# Side-chain replacements in a minibinder for antibiotic biosynthesis monooxygenase

The target is antibiotic biosynthesis monooxygenase from Actinomycetes.

Target sequence: MSTLTLNVRFTAKPGREAELRDLLQGMIEPTLAESGCIRYELYLHPTDPSRMVLLEEWADADALDAHFRTPHLRALATAFQEVLVEPFQLRRFTEIE

Starting binder sequence: MIEKAKRKLKEIFKKYGFDIEIYDDKQDGDEVTVKLKAFKGNEIAYKGVVARFYEGKGSKDPNTYVVFIAIPIEGSDEYYGVLIPVNLN

Predicted complex (target, then binder):
Amino acid sequence: MSTLTLNVRFTAKPGREAELRDLLQGMIEPTLAESGCIRYELYLHPTDPSRMVLLEEWADADALDAHFRTPHLRALATAFQEVLVEPFQLRRFTEIE
Amino acid sequence: MIEKAKRKLKEIFKKYGFDIEIYDDKQDGDEVTVKLKAFKGNEIAYKGVVARFYEGKGSKDPNTYVVFIAIPIEGSDEYYGVLIPVNLN
């Protein structure tokens, strides 16, 4: 059985770091409640407050697609245009088995 | 809806100074996927770009979507990701 693992790296605009952190932190509970969400964890850079990473694991591609339809992601997409200095950077993995 | 999605993508990229060449598209139920190359002048700026449109659940405006644009980073297994709320009315 193959899951999807994502690393999603974010960089906040200067002065918008707390806002980005709060937005990403607010995603955790609603996203973990989604069917097919296995892992959704926020990591903060220890010395650079502008840098944050979400580590995500999804049961399959359909679960991830359903995530993109949720109101909590849609709210986040709107906010990203204001707080990110650059597009987020995404790396997707499929486990080898 | 696929023609509206393509028109919106051209608008988005043009706003940032790019013309695009769409070379694939498909609709699978409520999902539209578009594949494209982006040009700045005569030169390819990005290739292998995939845009996927998702209809927002729970929106008060039923024409509201999010487009996820994935842009491969050359020499890497990473993508630049852009999420843009759009209206396809």

All structures and binding outcomes described here are computed predictions, and none has been checked by experiment.

Mutant 1. The replacement I84Q puts an amide on binder strand 6, where isoleucine only grazes target Q81. Predicted binding is improved, and the mutant becomes the parent sequence. The glutamine packs against Q81. This closer fit may help here, although it does not establish a need for a polar side chain.

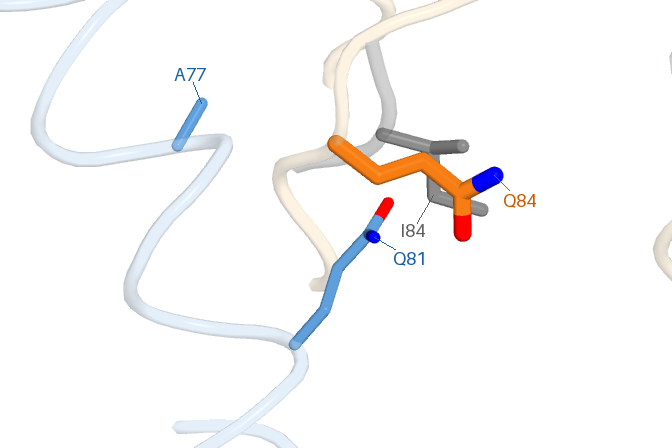
I84Q beside target A77 and Q81, with the old side chain gray, the new one orange and target residues blue. These views use one predicted model apiece and draw its polar contacts as dashes; the text follows the consensus of the predictions, so the two can differ.

Mutant 2. Q84S and P85I alter neighbors on strand 6, where Q84 rests on target Q81 and P85 on target A77 and T78. Predicted binding is greatly reduced, and the parent sequence stays. No reliable bound arrangement emerges. The fit against the target helix may be disrupted, but neither replacement can be singled out.

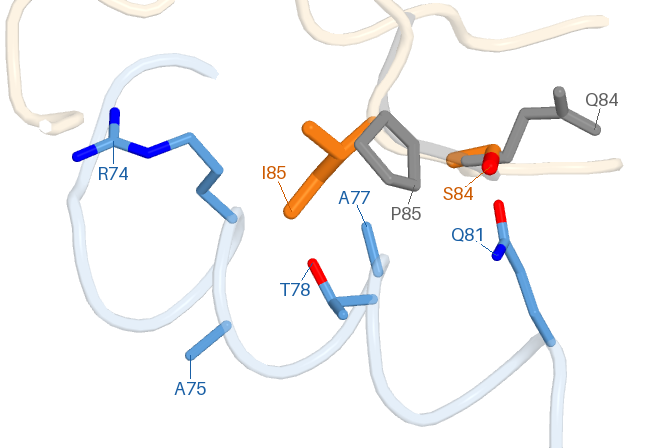
Q84S and P85I overlaid on the parent's pose, near target R74, A77, T78 and Q81.

Mutant 3. Y79V shrinks a strand 6 residue that touches target I96 and shares a backbone hydrogen bond with target L90. The replacement reduces predicted binding and is set aside. Valine keeps the bond and packs against L90, but the binder shifts. Its Y80 gains a hydrogen bond to target E86 while its Y54 loses hold of target D65, a loss that may outweigh the gains.

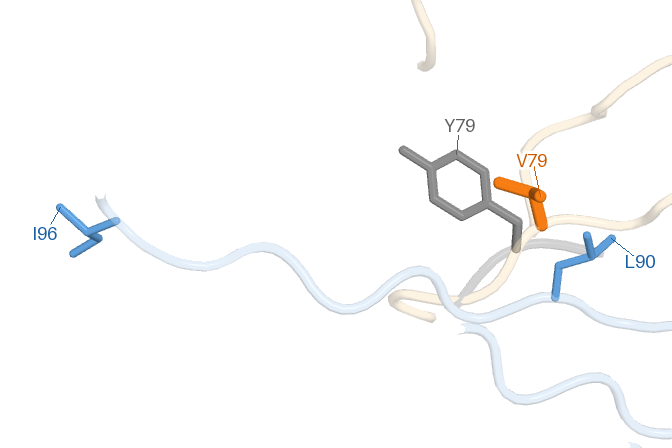
Y79V with target L90 and I96.

Mutant 4. G81Y adds an aromatic ring where the backbone of strand 6 hydrogen-bonds to target F88. Predicted binding is sharply reduced, so glycine stays. The mutant cannot be placed on the target with confidence, plausibly because the closely paired strands leave no room for so large a side chain.

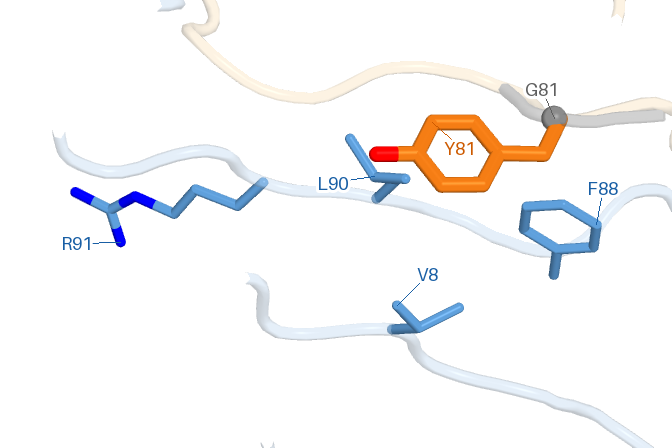
G81Y overlaid on the parent's pose, with target V8, F88, L90 and R91.

Mutant 5. R52K exchanges one positive residue for another on strand 4, where arginine lies near the similarly charged target R92. Predicted binding is essentially unchanged, and the parent sequence is retained. Lysine forms a salt bridge with target D65. Arginine makes that same bridge in the starting design, so the two may be nearly equivalent here.

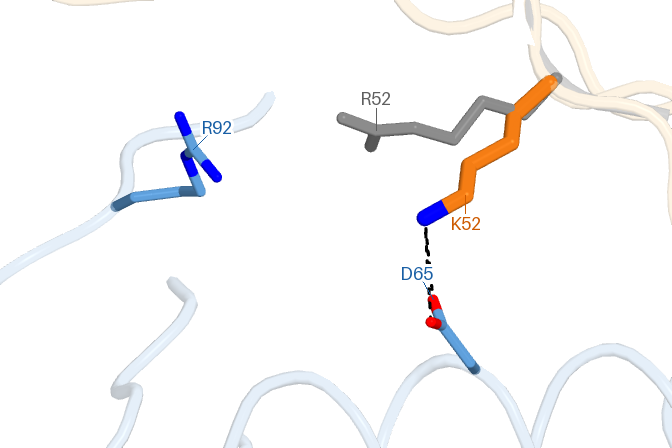
R52K with target D65 and R92.

Mutant 6. D77Y replaces a loop aspartate that lies against target R91 and forms a salt bridge with it. A large reduction in predicted binding follows, and the aspartate is kept. The model finds no dependable placement for the mutant. Loss of the charge pair is a likely cause, perhaps compounded by the ring's bulk.

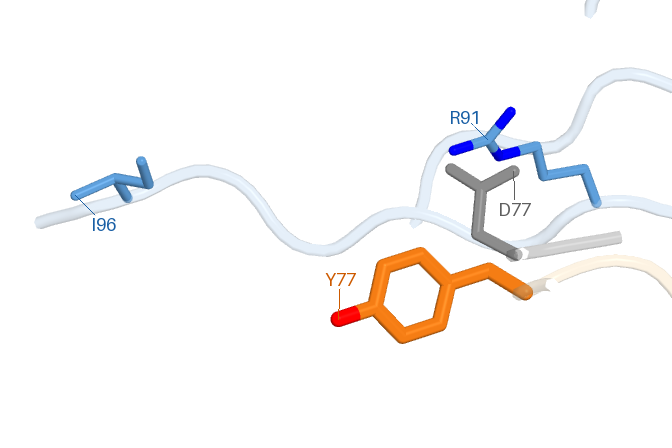
D77Y with target R91 and I96.

Mutant 7. T64D on strand 5 is combined with Y79V. The threonine brushes target R74, while the tyrosine pairs with target L90 and touches I96. Predicted binding is improved, and both replacements enter the parent sequence. V79 again keeps the backbone bond and packs against L90, D64 has no stable partner, and binder E31 loses its salt bridge to target R69. Since Y79V alone is unfavorable, T64D makes the difference in this pairing. The contacts do not show why, though longer-range attraction to R74 is possible.

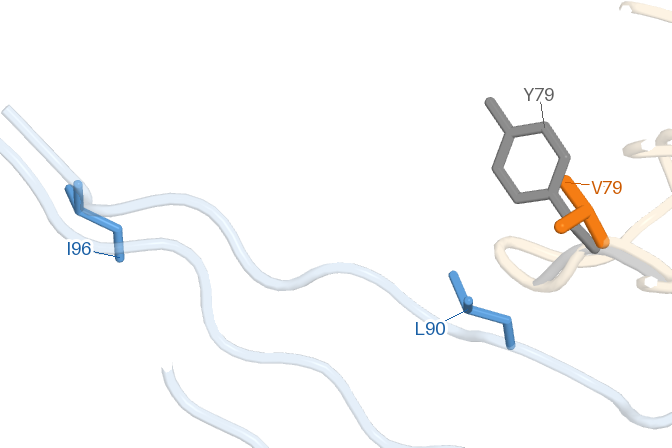
The Y79V part of the pair, with target L90 and I96.

Mutant 8. Q84M replaces a glutamine that now only skims target A77 and Q81. Predicted binding stays about the same, and Q84 remains. Methionine touches those residues just as lightly, and binder E31 regains its bridge to target R69. So loose a contact probably discriminates little between an amide and a thioether.

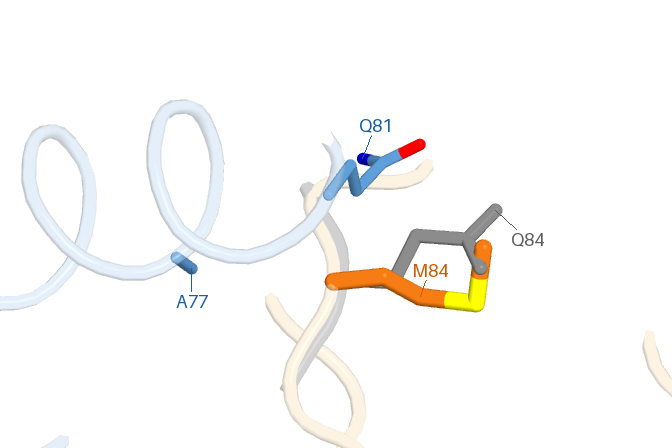
Q84M with target A77 and Q81.

Mutant 9. E31N removes a negative charge from strand 2, close to the likewise negative target D65. With predicted binding effectively unchanged, the parent sequence stands. Asparagine hydrogen-bonds to target R69, while binder D30 loses its salt bridge to that arginine. The new bond and the relief of repulsion may roughly offset this loss.

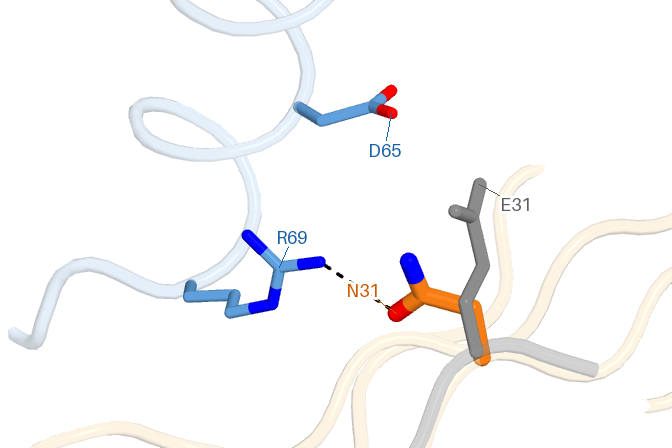
E31N with target D65 and R69.

Mutant 10. E55R reverses the charge of a strand 4 residue in glancing contact with target R69. This improves predicted binding, and R55 is carried forward. The arginine itself hardly touches R69. Elsewhere, binder E31 takes over from D30 in bridging to R69, and binder D64 packs against target R74, so the benefit may be indirect.

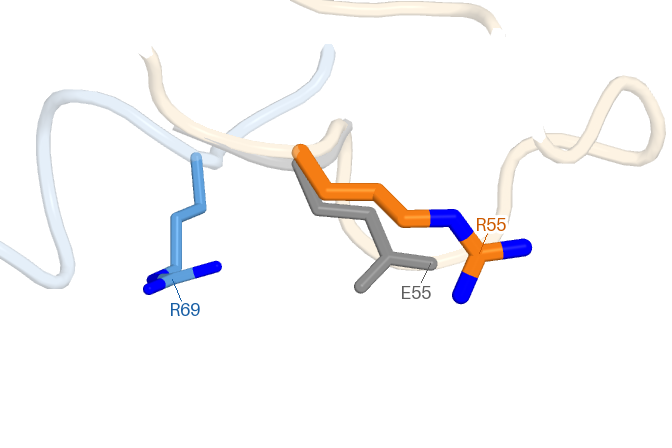
E55R with target R69.

Mutant 11. Y54Q and D77R change two separate sites. On strand 4, Y54 hydrogen-bonds to target D65 and lies against target D65, F68 and R69, while D77 pairs with target R91. Predicted binding is strongly reduced, and neither replacement is kept. Q54 retains only the R69 contact, R77 sets a positive charge beside R91, and binder E78 also loses its bridge to R91. Both lost aromatic packing and charge repulsion could contribute, in unknown proportions.

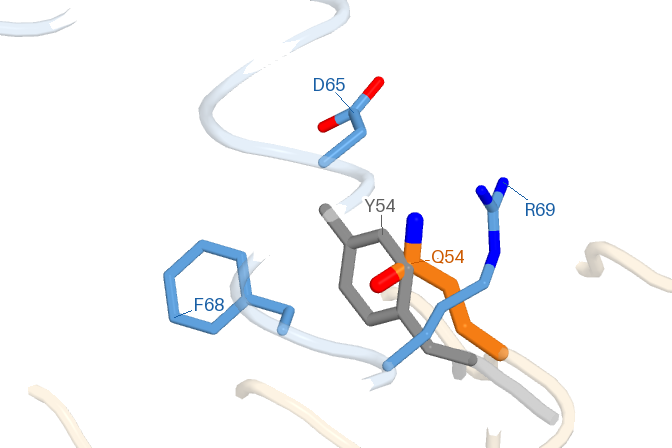
The Y54Q part of the pair, with target D65, F68 and R69.

Mutant 12. K60D reverses a loop charge that has no lasting target contact, and Q84I restores isoleucine at the fringe of target A77 and Q81. There is no appreciable change in predicted binding, and the parent sequence stays. D60 remains unengaged, I84 makes the same light contacts, and binder D64 no longer packs against target R74. Unless the two effects cancel, glutamine at position 84 matters less here than in the starting design.

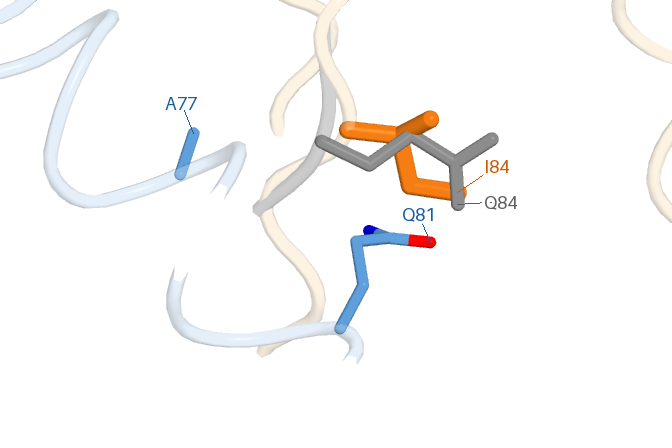
The Q84I part of the pair, with target A77 and Q81.

Mutant 13. R52K is made in the current parent sequence, whose arginine scarcely reaches target D65. Predicted binding is practically unchanged, and the replacement is not adopted. Lysine again forms a salt bridge with D65. The cost of stripping water from both charges may absorb what the pairing gains.

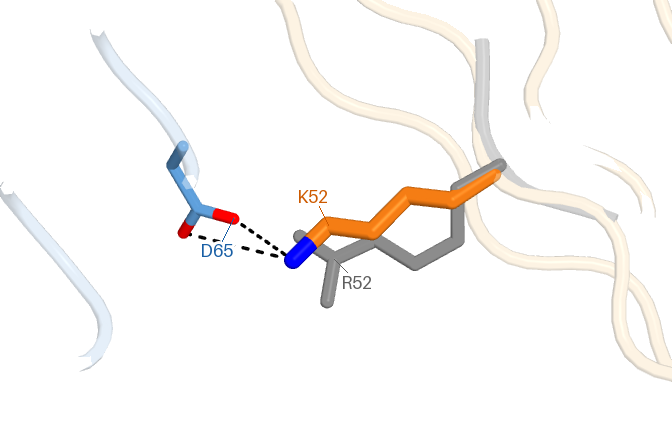
R52K with target D65.

Mutant 14. F68G removes the binder's strand 5 ring, which sits against target F68 and F88. Predicted binding is reduced, so phenylalanine is retained. Glycine makes no persistent contact, and a salt bridge gained between binder D30 and target R69 apparently cannot make up for the missing aromatic packing. Glycine may also loosen the strand.

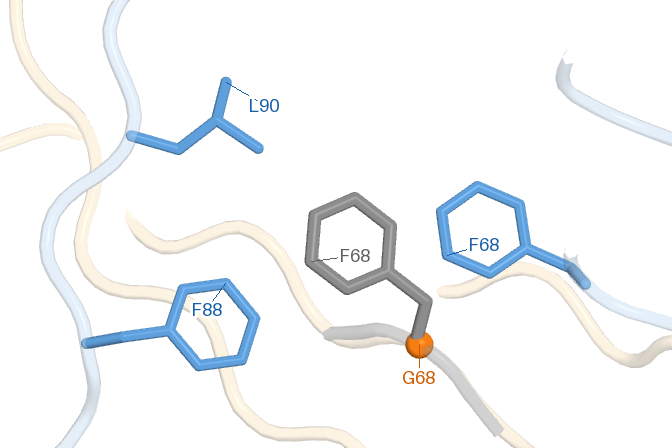
Binder F68G with target F68, F88 and L90.

Mutant 15. G56I places a branched side chain in a loop where glycine lightly touches target R69 and R74. The result is a large reduction in predicted binding, and the parent sequence stays. Isoleucine finds no steady partner. Neighboring binder K57 loses its backbone hydrogen bond and packing with R69, and binder D64 loses its packing with R74, suggesting that the loop is displaced.

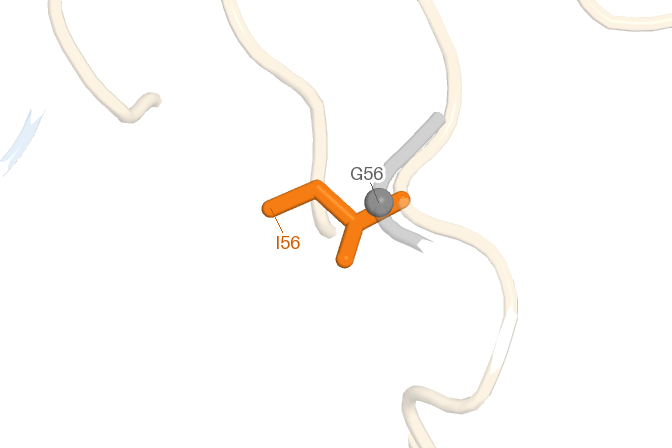
G56I with the parent binder overlaid on the mutant's pose and no target residue drawn.

Mutant 16. R52K and G56I are made together, at positions in marginal contact with target D65 and with target R69 and R74, respectively. Predicted binding is improved, and both are kept. K52 bridges to D65, and I56 now packs against R69 and R74. Binder P85 gains packing against R74 as D64 gives it up. Neither replacement helps alone, so they appear to cooperate, perhaps because the lysine favors a pose in which isoleucine fits.

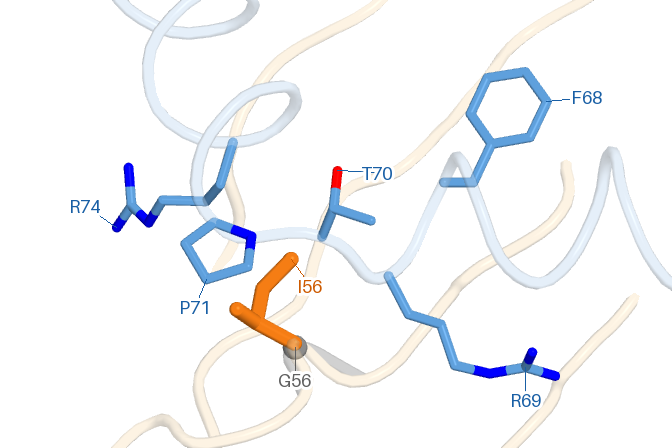
The G56I part of the pair, with target F68, R69, T70, P71 and R74.

This last mutant is the best design overall, carrying R52K, E55R, G56I, T64D, Y79V and I84Q. Its predicted binding is greatly improved over the start, and its interface is modelled with confidence.

Final binder sequence: MIEKAKRKLKEIFKKYGFDIEIYDDKQDGDEVTVKLKAFKGNEIAYKGVVAKFYRIKGSKDPNDYVVFIAIPIEGSDEVYGVLQPVNLN

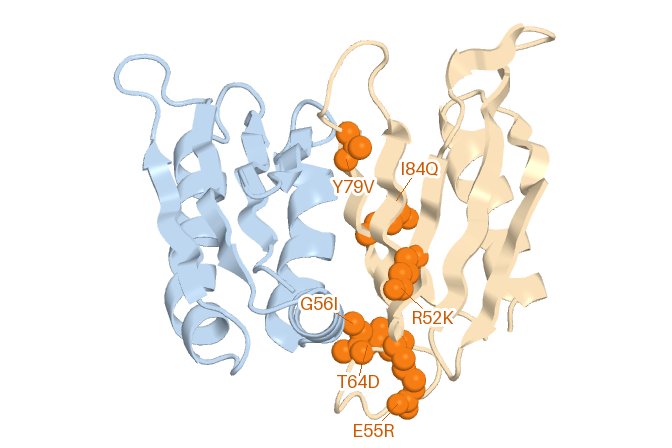
The final complex, with the target pale blue, the binder pale orange and side chains that differ from the start as orange spheres.

The predictions favor a binder that pairs strand to strand with this target and covers the adjacent nonpolar surface. Binder V79 and G81 supply backbone hydrogen bonds to target L90 and F88, with valine favorable only in the company of D64. The binder's aromatic F68 and aliphatic L83 cover target F68 and F88, its P85 rests on the helix at target A77 and T78, and its Y54 combines ring packing with a hydrogen bond to target D65.

Around this core, the models favor complementary charges. Acidic binder residues D77 and E78 face target R91, with E78 also reaching target R9, while binder D64 bridges to target R74 and binder K52 to target D65. The loop backbone at binder K57 holds target R69, and isoleucine at position 56 suits this loop only alongside K52. Arginine is preferred to glutamate at binder position 55 for no clear direct reason, and positions 31 and 84 tolerate some variation. The predictions argue against a bulky residue at binder position 81, removal of the ring at 68 and loss of the acid at 77. They also suggest caution at binder Y54 and P85, although each is altered only in a double mutant.